A leucine wedged between a proline and an aspartate marks this site on MotX, a sodium-type polar flagellar protein from Gammaproteobacteria. Around it, oily patches mingle with charged side chains. All structures here are computer models, and every binding outcome is a prediction drawn from them.

The target sequence is: MCVDQDVELGLYYMENAAHQGLPAALEQLGRYYSRGTLVQQDKERAIPYLREAAAMGNLNARIQLAELLLRDYGSPLDYEDAYRWLYNSVTADQRTHNRIALLRQGLERRMPENIIARAKRRETFW

The starting 84-residue minibinder is: MSFWRRSPEDEEKYLSSQIRFFREFGPEKSIKRMFRYVYRELKYFPPDEAKRILRRLIRRFRNDRYAYRVLRKILKALEEEERR

A model of the two together, with the target as the first chain:
Amino acid sequence: MCVDQDVELGLYYMENAAHQGLPAALEQLGRYYSRGTLVQQDKERAIPYLREAAAMGNLNARIQLAELLLRDYGSPLDYEDAYRWLYNSVTADQRTHNRIALLRQGLERRMPENIIARAKRRETFW
Amino acid sequence: MSFWRRSPEDEEKYLSSQIRFFREFGPEKSIKRMFRYVYRELKYFPPDEAKRILRRLIRRFRNDRYAYRVLRKILKALEEEERR
Repeated sequence: MCVDQDVELGLYYMENAAHQGLPAALEQLGRYYSRGTLVQQDKERAIPYLREAAAMGNLNARIQLAELLLRDYGSPLDYEDAYRWLYNSVTADQRTHNRIALLRQGLERRMPENIIARAKRRETFW
Repeated sequence: MSFWRRSPEDEEKYLSSQIRFFREFGPEKSIKRMFRYVYRELKYFPPDEAKRILRRLIRRFRNDRYAYRVLRKILKALEEEERR
């Protein structure tokens, strides 16, 4: 039965695409590690994949990253970046808009005021 | 409770996992991202603790030429900041 072989090959191609920096592949691989889909679940390993996709503007990755952070995964820098990315995210979908607002509020409750203010400032990354 | 600072031991462990992640990318892409991420993380610590963590990372990655070079550059940057 070749079902496992097809899954292995698909995962191999997705991993290669992710390591070339493709945002959709980074998000998908991050989601797989977060949920244990096709790989052994490892929420800490999901963080850097979602972070890279989120930095490139992938909204679903931004949401998933924030959800993991609120469950005490990741690091303080990830909170500041996640907050900044959600603060600057725009969507026409009301359900998604409300979810983003709740996630921002959750992150804010854990962040010092000076870091929140810094994350709201318009800055250019190197 | 200081949300913004792990123990030095936990931070070394965390940064080690992040350095390994960045090494999954090609060298050109990983060098810039590794420098920026590790440098920004270490800035959450007092300078002496940041350098102590960094020296442990340098020892840990002494056989990885790309990671070693990046970590040495970060150490040099932190040392130059202290002199100013």

The binder meets the site with its opening loop and first two helices. Each variant edits the running best, initially this starting design, and is compared with it.

How does Phe21Tyr+Glu41Asn, with an edit in each of those helices, fare?

Result: It ranks higher and becomes the running best. Phe21 lay against the target's Pro48, Tyr49 and Glu52; Tyr21 instead lies along Glu44 and Arg45, hydrogen bonding to Asp42. The binder's Phe25 takes over Pro48 and Tyr49. Asn41 keeps its hold on target Ser75 and Leu77, apart from a backbone hydrogen bond. The new hydroxyl may help, as may removing an acid near an acidic surface.

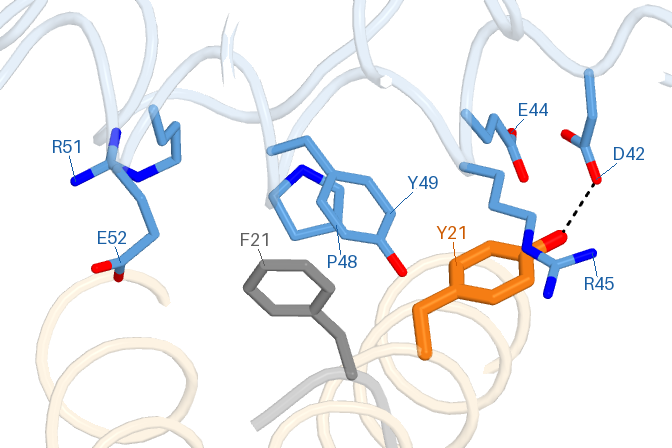
Phe21Tyr, with the old side chain gray, the new one orange and target residues, including Asp42, Arg45 and Pro48, blue. These views use one predicted model apiece and draw its polar contacts as dashes; only those that persist from model to model count as bonds in the text.

What follows from Asn41Arg+Tyr44Leu in the second helix?

Result: The calculation strongly disfavors it, and no reliable pose emerges. Asn41 hydrogen bonded to target Ser75, while Tyr44 covered Pro76 and Leu77 and bonded to Glu80. Arginine may be too long here, and leucine lacks tyrosine's ring and hydroxyl.

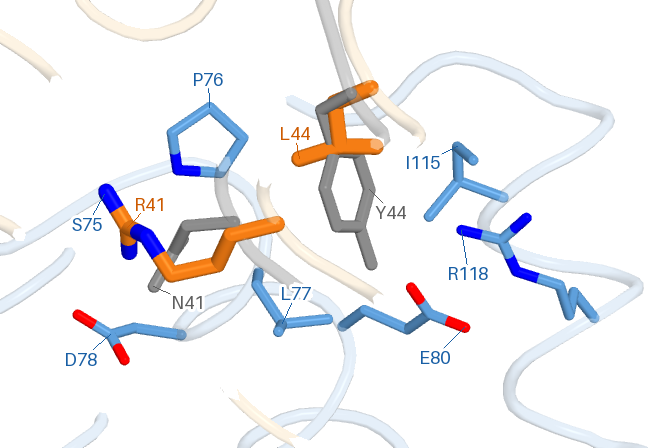
Asn41Arg+Tyr44Leu by target Ser75, Pro76, Leu77 and Glu80.

Where does Phe3Met+Asn41Gln rank?

Result: Far lower. In the opening loop, Met3 trades the target's Pro76 for Gly74 and Ser75 while staying on Tyr79. Gln41 preserves asparagine's contacts and adds a bond to the target's Leu77 backbone. Binder Tyr21, however, leaves Asp42, Glu44 and Arg45, a distant shift that may matter more than the local changes.

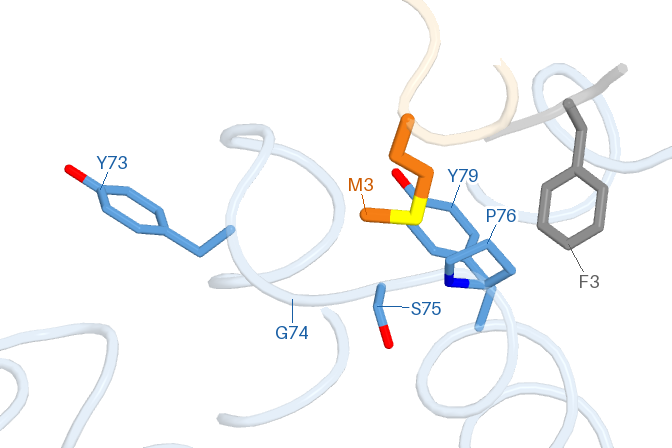
Phe3Met near target Gly74, Pro76 and Tyr79, with the old binder laid onto the new pose.

What does Glu24Ile+Arg33Ala do?

Result: This variant ranks lower. Glu24 formed a salt bridge with target Arg45 and a hydrogen bond with Tyr49; Ile24 merely rests on Tyr49, though its backbone bonds to His19. Ala33 hardly reaches target Glu52, formerly Arg33's salt-bridge partner. Losing these charge pairs is the likely cost.

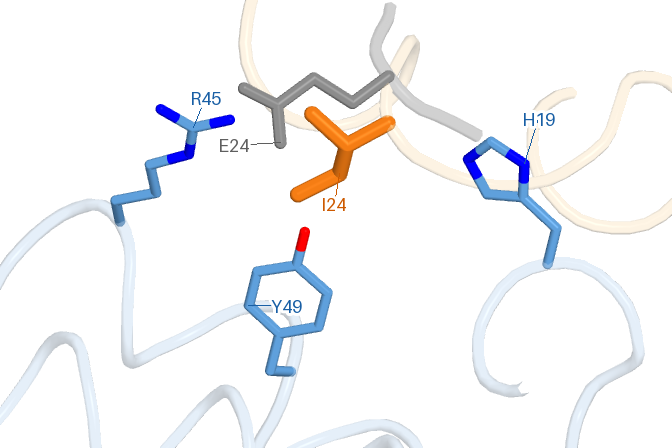
Glu24Ile beside target His19, Arg45 and Tyr49.

How does the calculation treat Phe3Lys+Arg36Asp?

Result: It favors the pair, and both edits carry forward. Lys3 leaves the target's Pro76 and Tyr79 to lie against Asp72, and binder Arg5 moves onto Pro76. Arg36 only grazed target Trp126, and Asp36 has no lasting contact. Lysine plausibly suits its acidic neighbor, although no salt bridge appears and neither edit is tested alone.

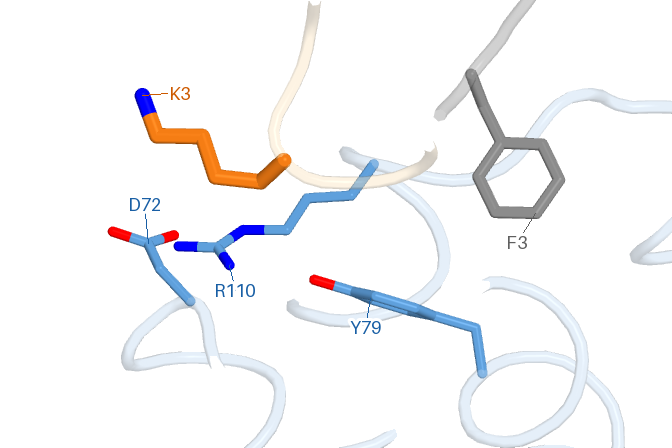
Phe3Lys near target Asp72 and Tyr79, with the old binder laid onto the new pose.

What becomes of Tyr14Asn+Gln18Lys in the first helix?

Result: It ranks much lower, without a dependable pose. Tyr14 spanned target Glu44, Ile47, Gly74 and Ser75 and bonded to Asp78; asparagine is probably too small to cover that patch. Lysine may also be a poor substitute for Gln18, which touched target Pro48 and bonded to the Glu44 backbone.

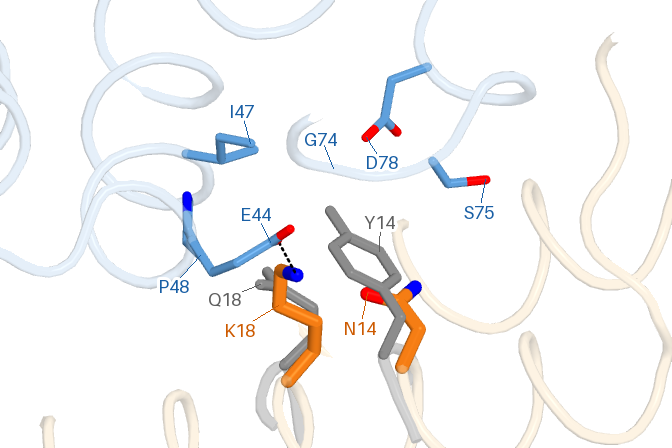
Tyr14Asn+Gln18Lys among target Glu44, Ile47, Pro48 and Asp78.

How does Arg6Ser+Tyr37Glu compare?

Result: It is heavily disfavored, and its placement is uncertain. Arg6 reached the backbone of target Gly74, a long way for serine. Tyr37 lay against target Arg51, Leu77 and Asp78, hydrogen bonding to the last. Glutamate removes the ring and could repel that aspartate.

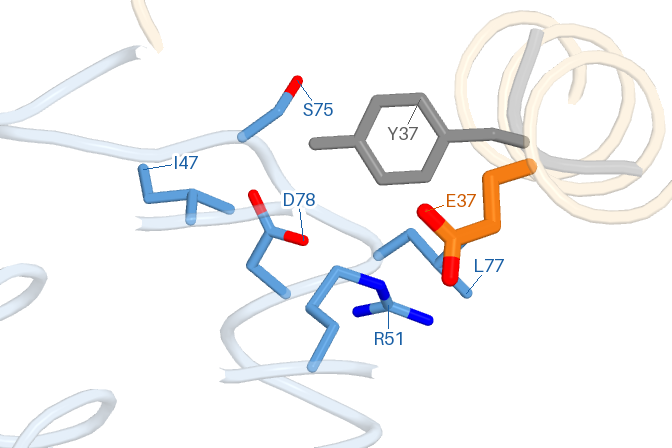
Tyr37Glu near target Arg51, Leu77 and Asp78, laid onto the earlier design's pose.

What happens with Lys3Phe+Tyr21Phe, which restores two starting residues?

Result: The rank falls sharply. Phe3 returns from the target's Asp72 to Pro76 and Tyr79, and binder Arg5 loses Pro76. Phe21 cannot bond to target Asp42 and swings back to Pro48, Tyr49 and Glu52, while binder residues 14 and 18 lose Glu44. At least one of Lys3 and Tyr21 therefore seems valuable.

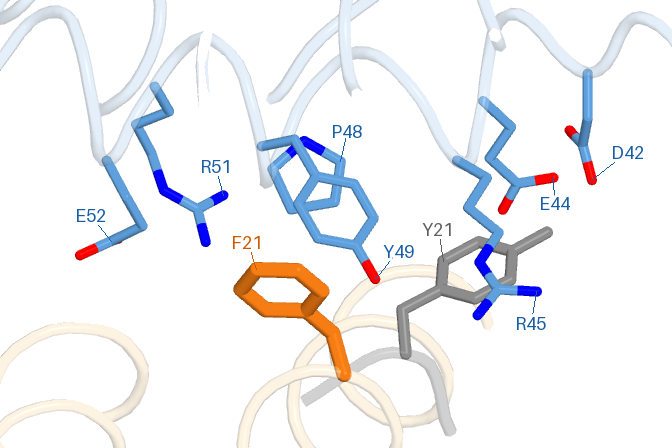
Tyr21Phe among target Asp42, Glu44, Pro48 and Tyr49.

Where does Glu24Trp+Tyr37Glu land?

Result: It ranks far lower, with no trustworthy pose. Tryptophan cannot supply Glu24's salt bridge to target Arg45, and glutamate again replaces the ring beside Leu77 and Asp78. Tyr37Glu now appears in two steep drops, which makes it a suspect, though never in isolation.

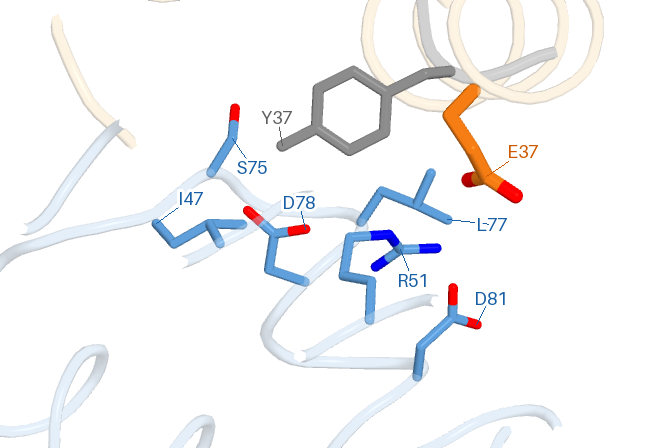
Tyr37Glu by target Leu77, Asp78 and Asp81, laid onto the earlier design's pose.

What is the effect of Tyr14Phe+Arg40Lys?

Result: The variant is favored and takes over as the running best. Phe14 gives up the bond to target Asp78 but still covers Glu44, Ile47, Gly74 and Ser75, suggesting that the ring is what counts. Lys40 stays on target Leu77, losing both arginine's salt bridge to Asp81 and its closeness to the positive Arg51. Less repulsion could explain the gain.

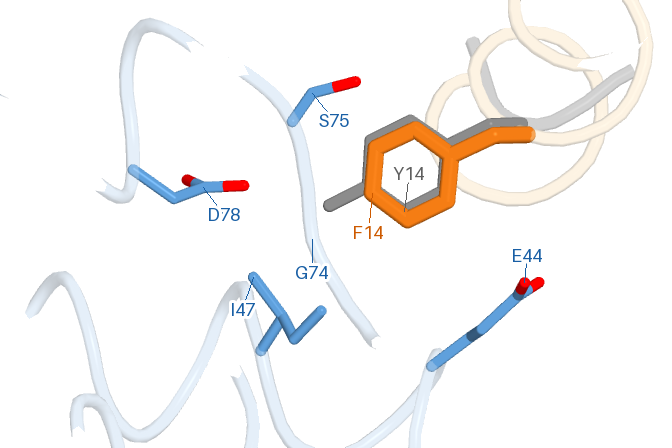
Tyr14Phe against target Glu44, Ile47, Gly74, Ser75 and Asp78.

How does Phe22Arg+Tyr66Lys fare?

Result: The calculation disfavors it by a wide margin. Arg22 touches target Pro48 as phenylalanine did, but brings positive charge near Arg51, a likely penalty. Binder Phe14 also loses target Ile47. Position 66, in the fourth helix, has no stable target contact either way, so any effect there is presumably indirect.

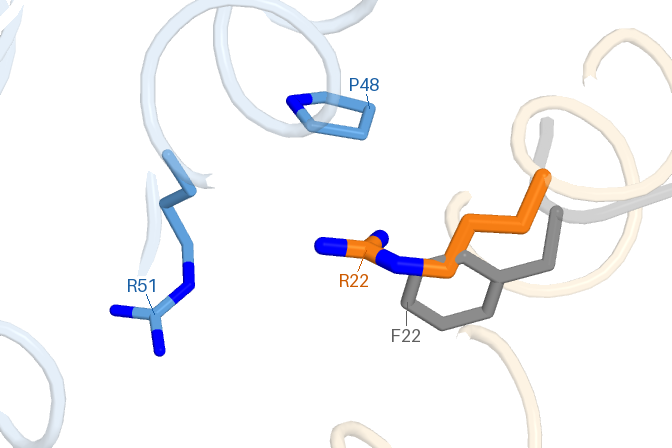
Phe22Arg beside target Pro48 and Arg51.

What does the calculation make of Met1Leu+Asn41Thr?

Result: The rank is essentially unchanged, and the edits are not kept. Neither residue at position 1 holds the target. Thr41 exchanges asparagine's packing and backbone bond at target Leu77 for a hydrogen bond to Ser75, apparently an even trade between small polar side chains.

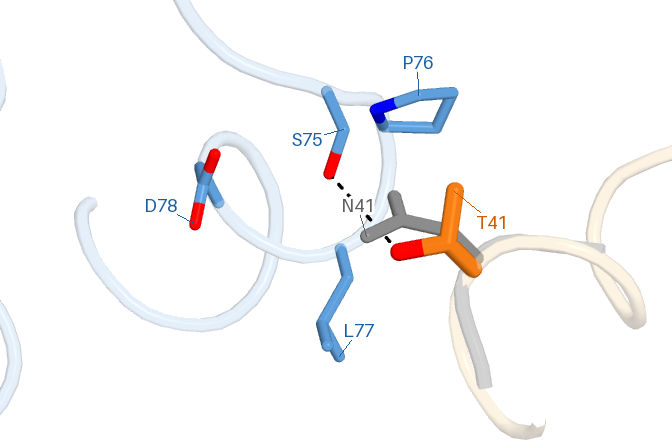
Asn41Thr near target Ser75 and Leu77.

What comes of Ser17Arg+Phe25Ile in the first helix?

Result: It ranks lower. Arg17 turns serine's hydrogen bond with target Glu44 into a salt bridge, but Ile25 touches only His19, whereas Phe25 covered Pro48, Tyr49 and Glu52. The lost aromatic packing may outweigh the new charge pair.

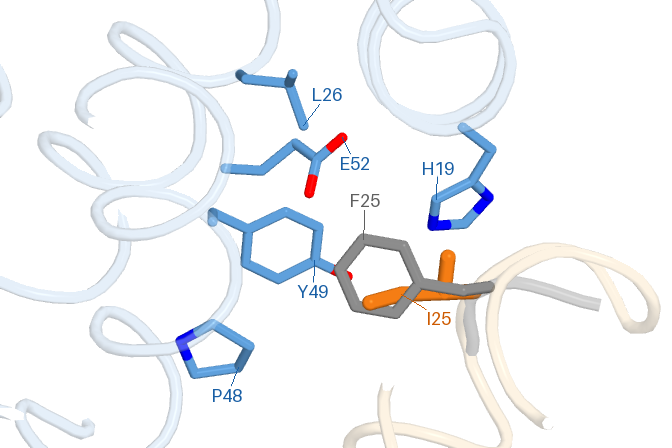
Phe25Ile near target His19, Pro48, Tyr49 and Glu52.

How is Trp4Phe+Phe22Arg judged?

Result: It is strongly disfavored, and the model settles on no clear pose. In the loop, Trp4 spread across target Pro76, Tyr79, Arg110, Pro112 and Ile115, a patch phenylalanine may underfill. Phe22Arg also featured in an earlier large drop, so the smaller ring's share is unknown.

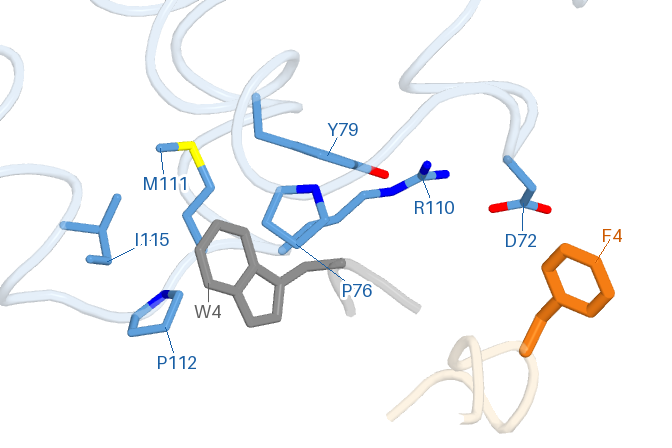
Trp4Phe among target Pro76, Tyr79, Pro112 and Ile115, laid onto the earlier design's pose.

Where does Glu24Asp+Tyr37Lys stand?

Result: Its rank is much lower and its pose unreliable. Aspartate retains Glu24's charge but may fall short of target Arg45 and Tyr49. Lysine could in principle pair with target Asp78, yet it removes Tyr37's flat ring and risks repelling Arg51.

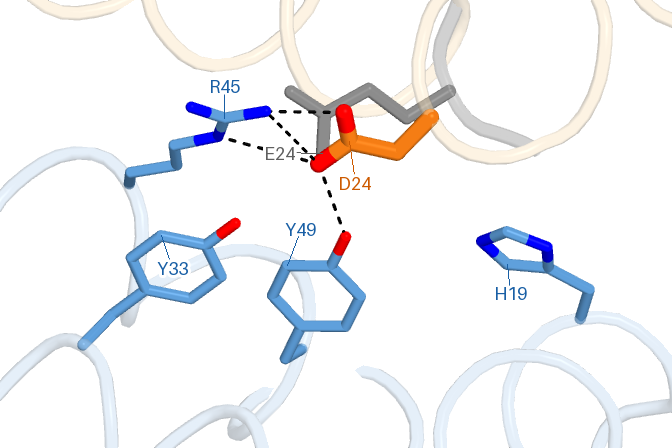
Glu24Asp near target His19, Arg45 and Tyr49.

What about Arg6Leu+Glu24Gln?

Result: This pair ranks far lower, with no convincing placement. Leucine's side chain cannot donate Arg6's hydrogen bond to target Gly74. Glutamine matches Glu24 in size but lacks the charge for target Arg45. Either loss could be responsible.

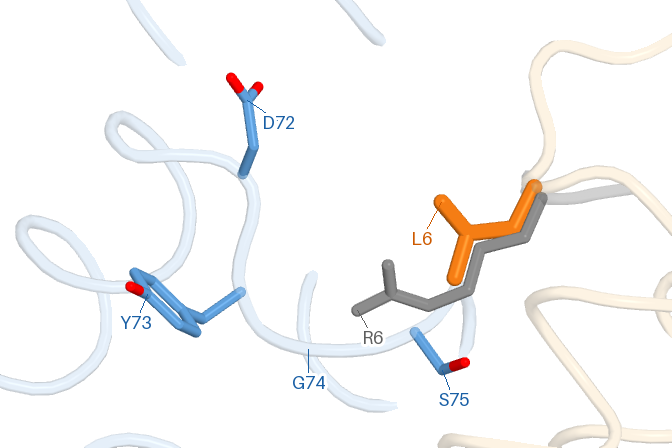
Arg6Leu by target Asp72 and Gly74, laid onto the earlier design's pose.

How does Ser17Ile+Tyr21Phe compare?

Result: It is disfavored. Ile17 rests on target Arg45 in place of serine's bond to Glu44. Phe21 again leaves target Asp42 for Pro48 and Tyr49, which binder Phe25 loses. A new salt bridge from binder Arg6 to Glu44 seems not to compensate. The hydroxyl at position 21 may keep the two rings from competing for one patch.

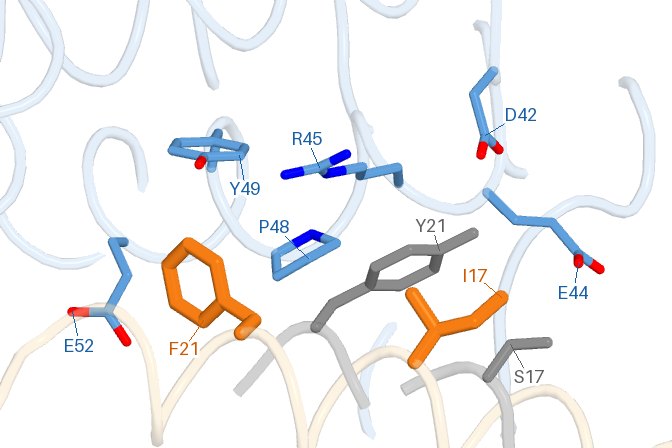
Ser17Ile+Tyr21Phe among target Asp42, Glu44, Arg45, Pro48 and Tyr49.

What follows from Arg6Met+Phe22Lys?

Result: The rank drops steeply, and the pose is left in doubt. Methionine is long but cannot replace arginine's bond to target Gly74. Lysine removes the ring from target Pro48 and, like arginine at this position, may be repelled by Arg51.

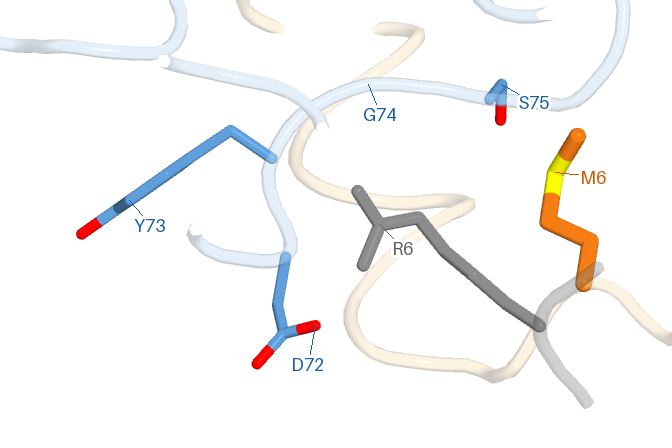
Arg6Met near target Asp72 and Gly74, laid onto the earlier design's pose.

How does Glu24Thr+Tyr37Gln fare?

Result: The calculation strongly disfavors it and finds no secure pose. Threonine is short and uncharged, unlike the glutamate that paired with target Arg45. Gln37 is neutral, so charge alone seems unlikely to explain the drops involving this position; the missing ring against target Leu77 is common to all, although each had a second edit.

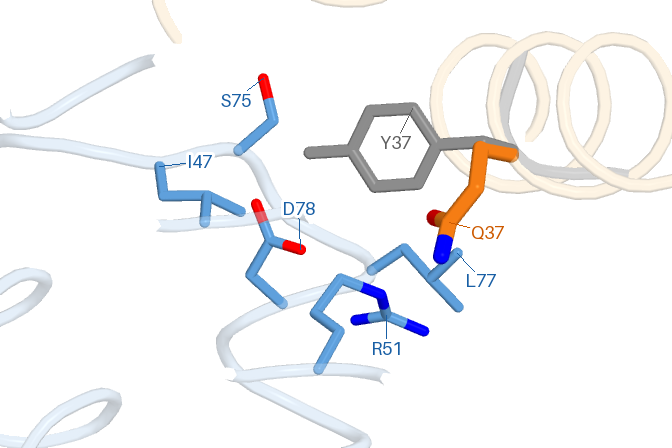
Tyr37Gln near target Arg51, Leu77 and Asp78, laid onto the earlier design's pose.

The best design overall carries Phe3Lys+Tyr14Phe+Phe21Tyr+Arg36Asp+Arg40Lys+Glu41Asn. It ranks far higher than the start, and its interface is predicted with confidence.

Its sequence is: MSKWRRSPEDEEKFLSSQIRYFREFGPEKSIKRMFDYVYKNLKYFPPDEAKRILRRLIRRFRNDRYAYRVLRKILKALEEEERR

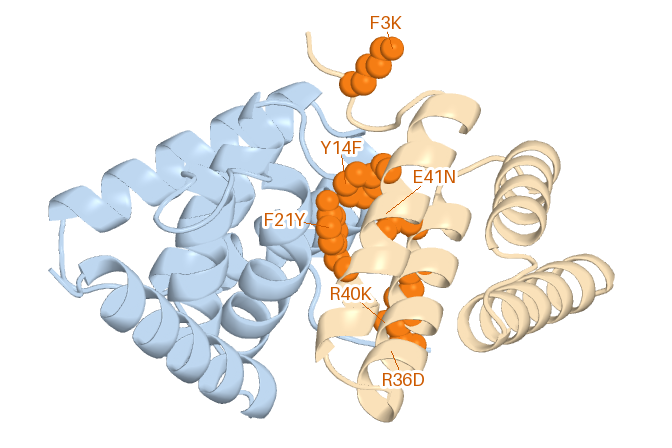
The whole final complex, with the target pale blue, the binder pale orange and side chains that differ from the start as orange spheres.

Since the edits came in pairs, the preferences at single positions remain inferences. The predictions favor aromatic binder residues over the target's exposed nonpolar patches: Trp4 on Pro76 and Pro112, Phe14 on Ile47 and Gly74, Phe22 and Phe25 around Pro48, and Tyr37 and Tyr44 on Leu77. They also favor well-matched polar partners: binder Tyr21 for target Asp42, Glu24 for Arg45, Arg33 for Glu52, and Arg6 for the Gly74 backbone. Lysine appears to suit binder positions 3 and 40, and a small neutral polar residue, asparagine or threonine, suits 41. The calculation disfavors variants that shrink or remove those rings, strip the hydroxyl from Tyr21, replace Arg6 or Glu24, put a long side chain at 41, or place positive charge at 22, near the target's Arg51.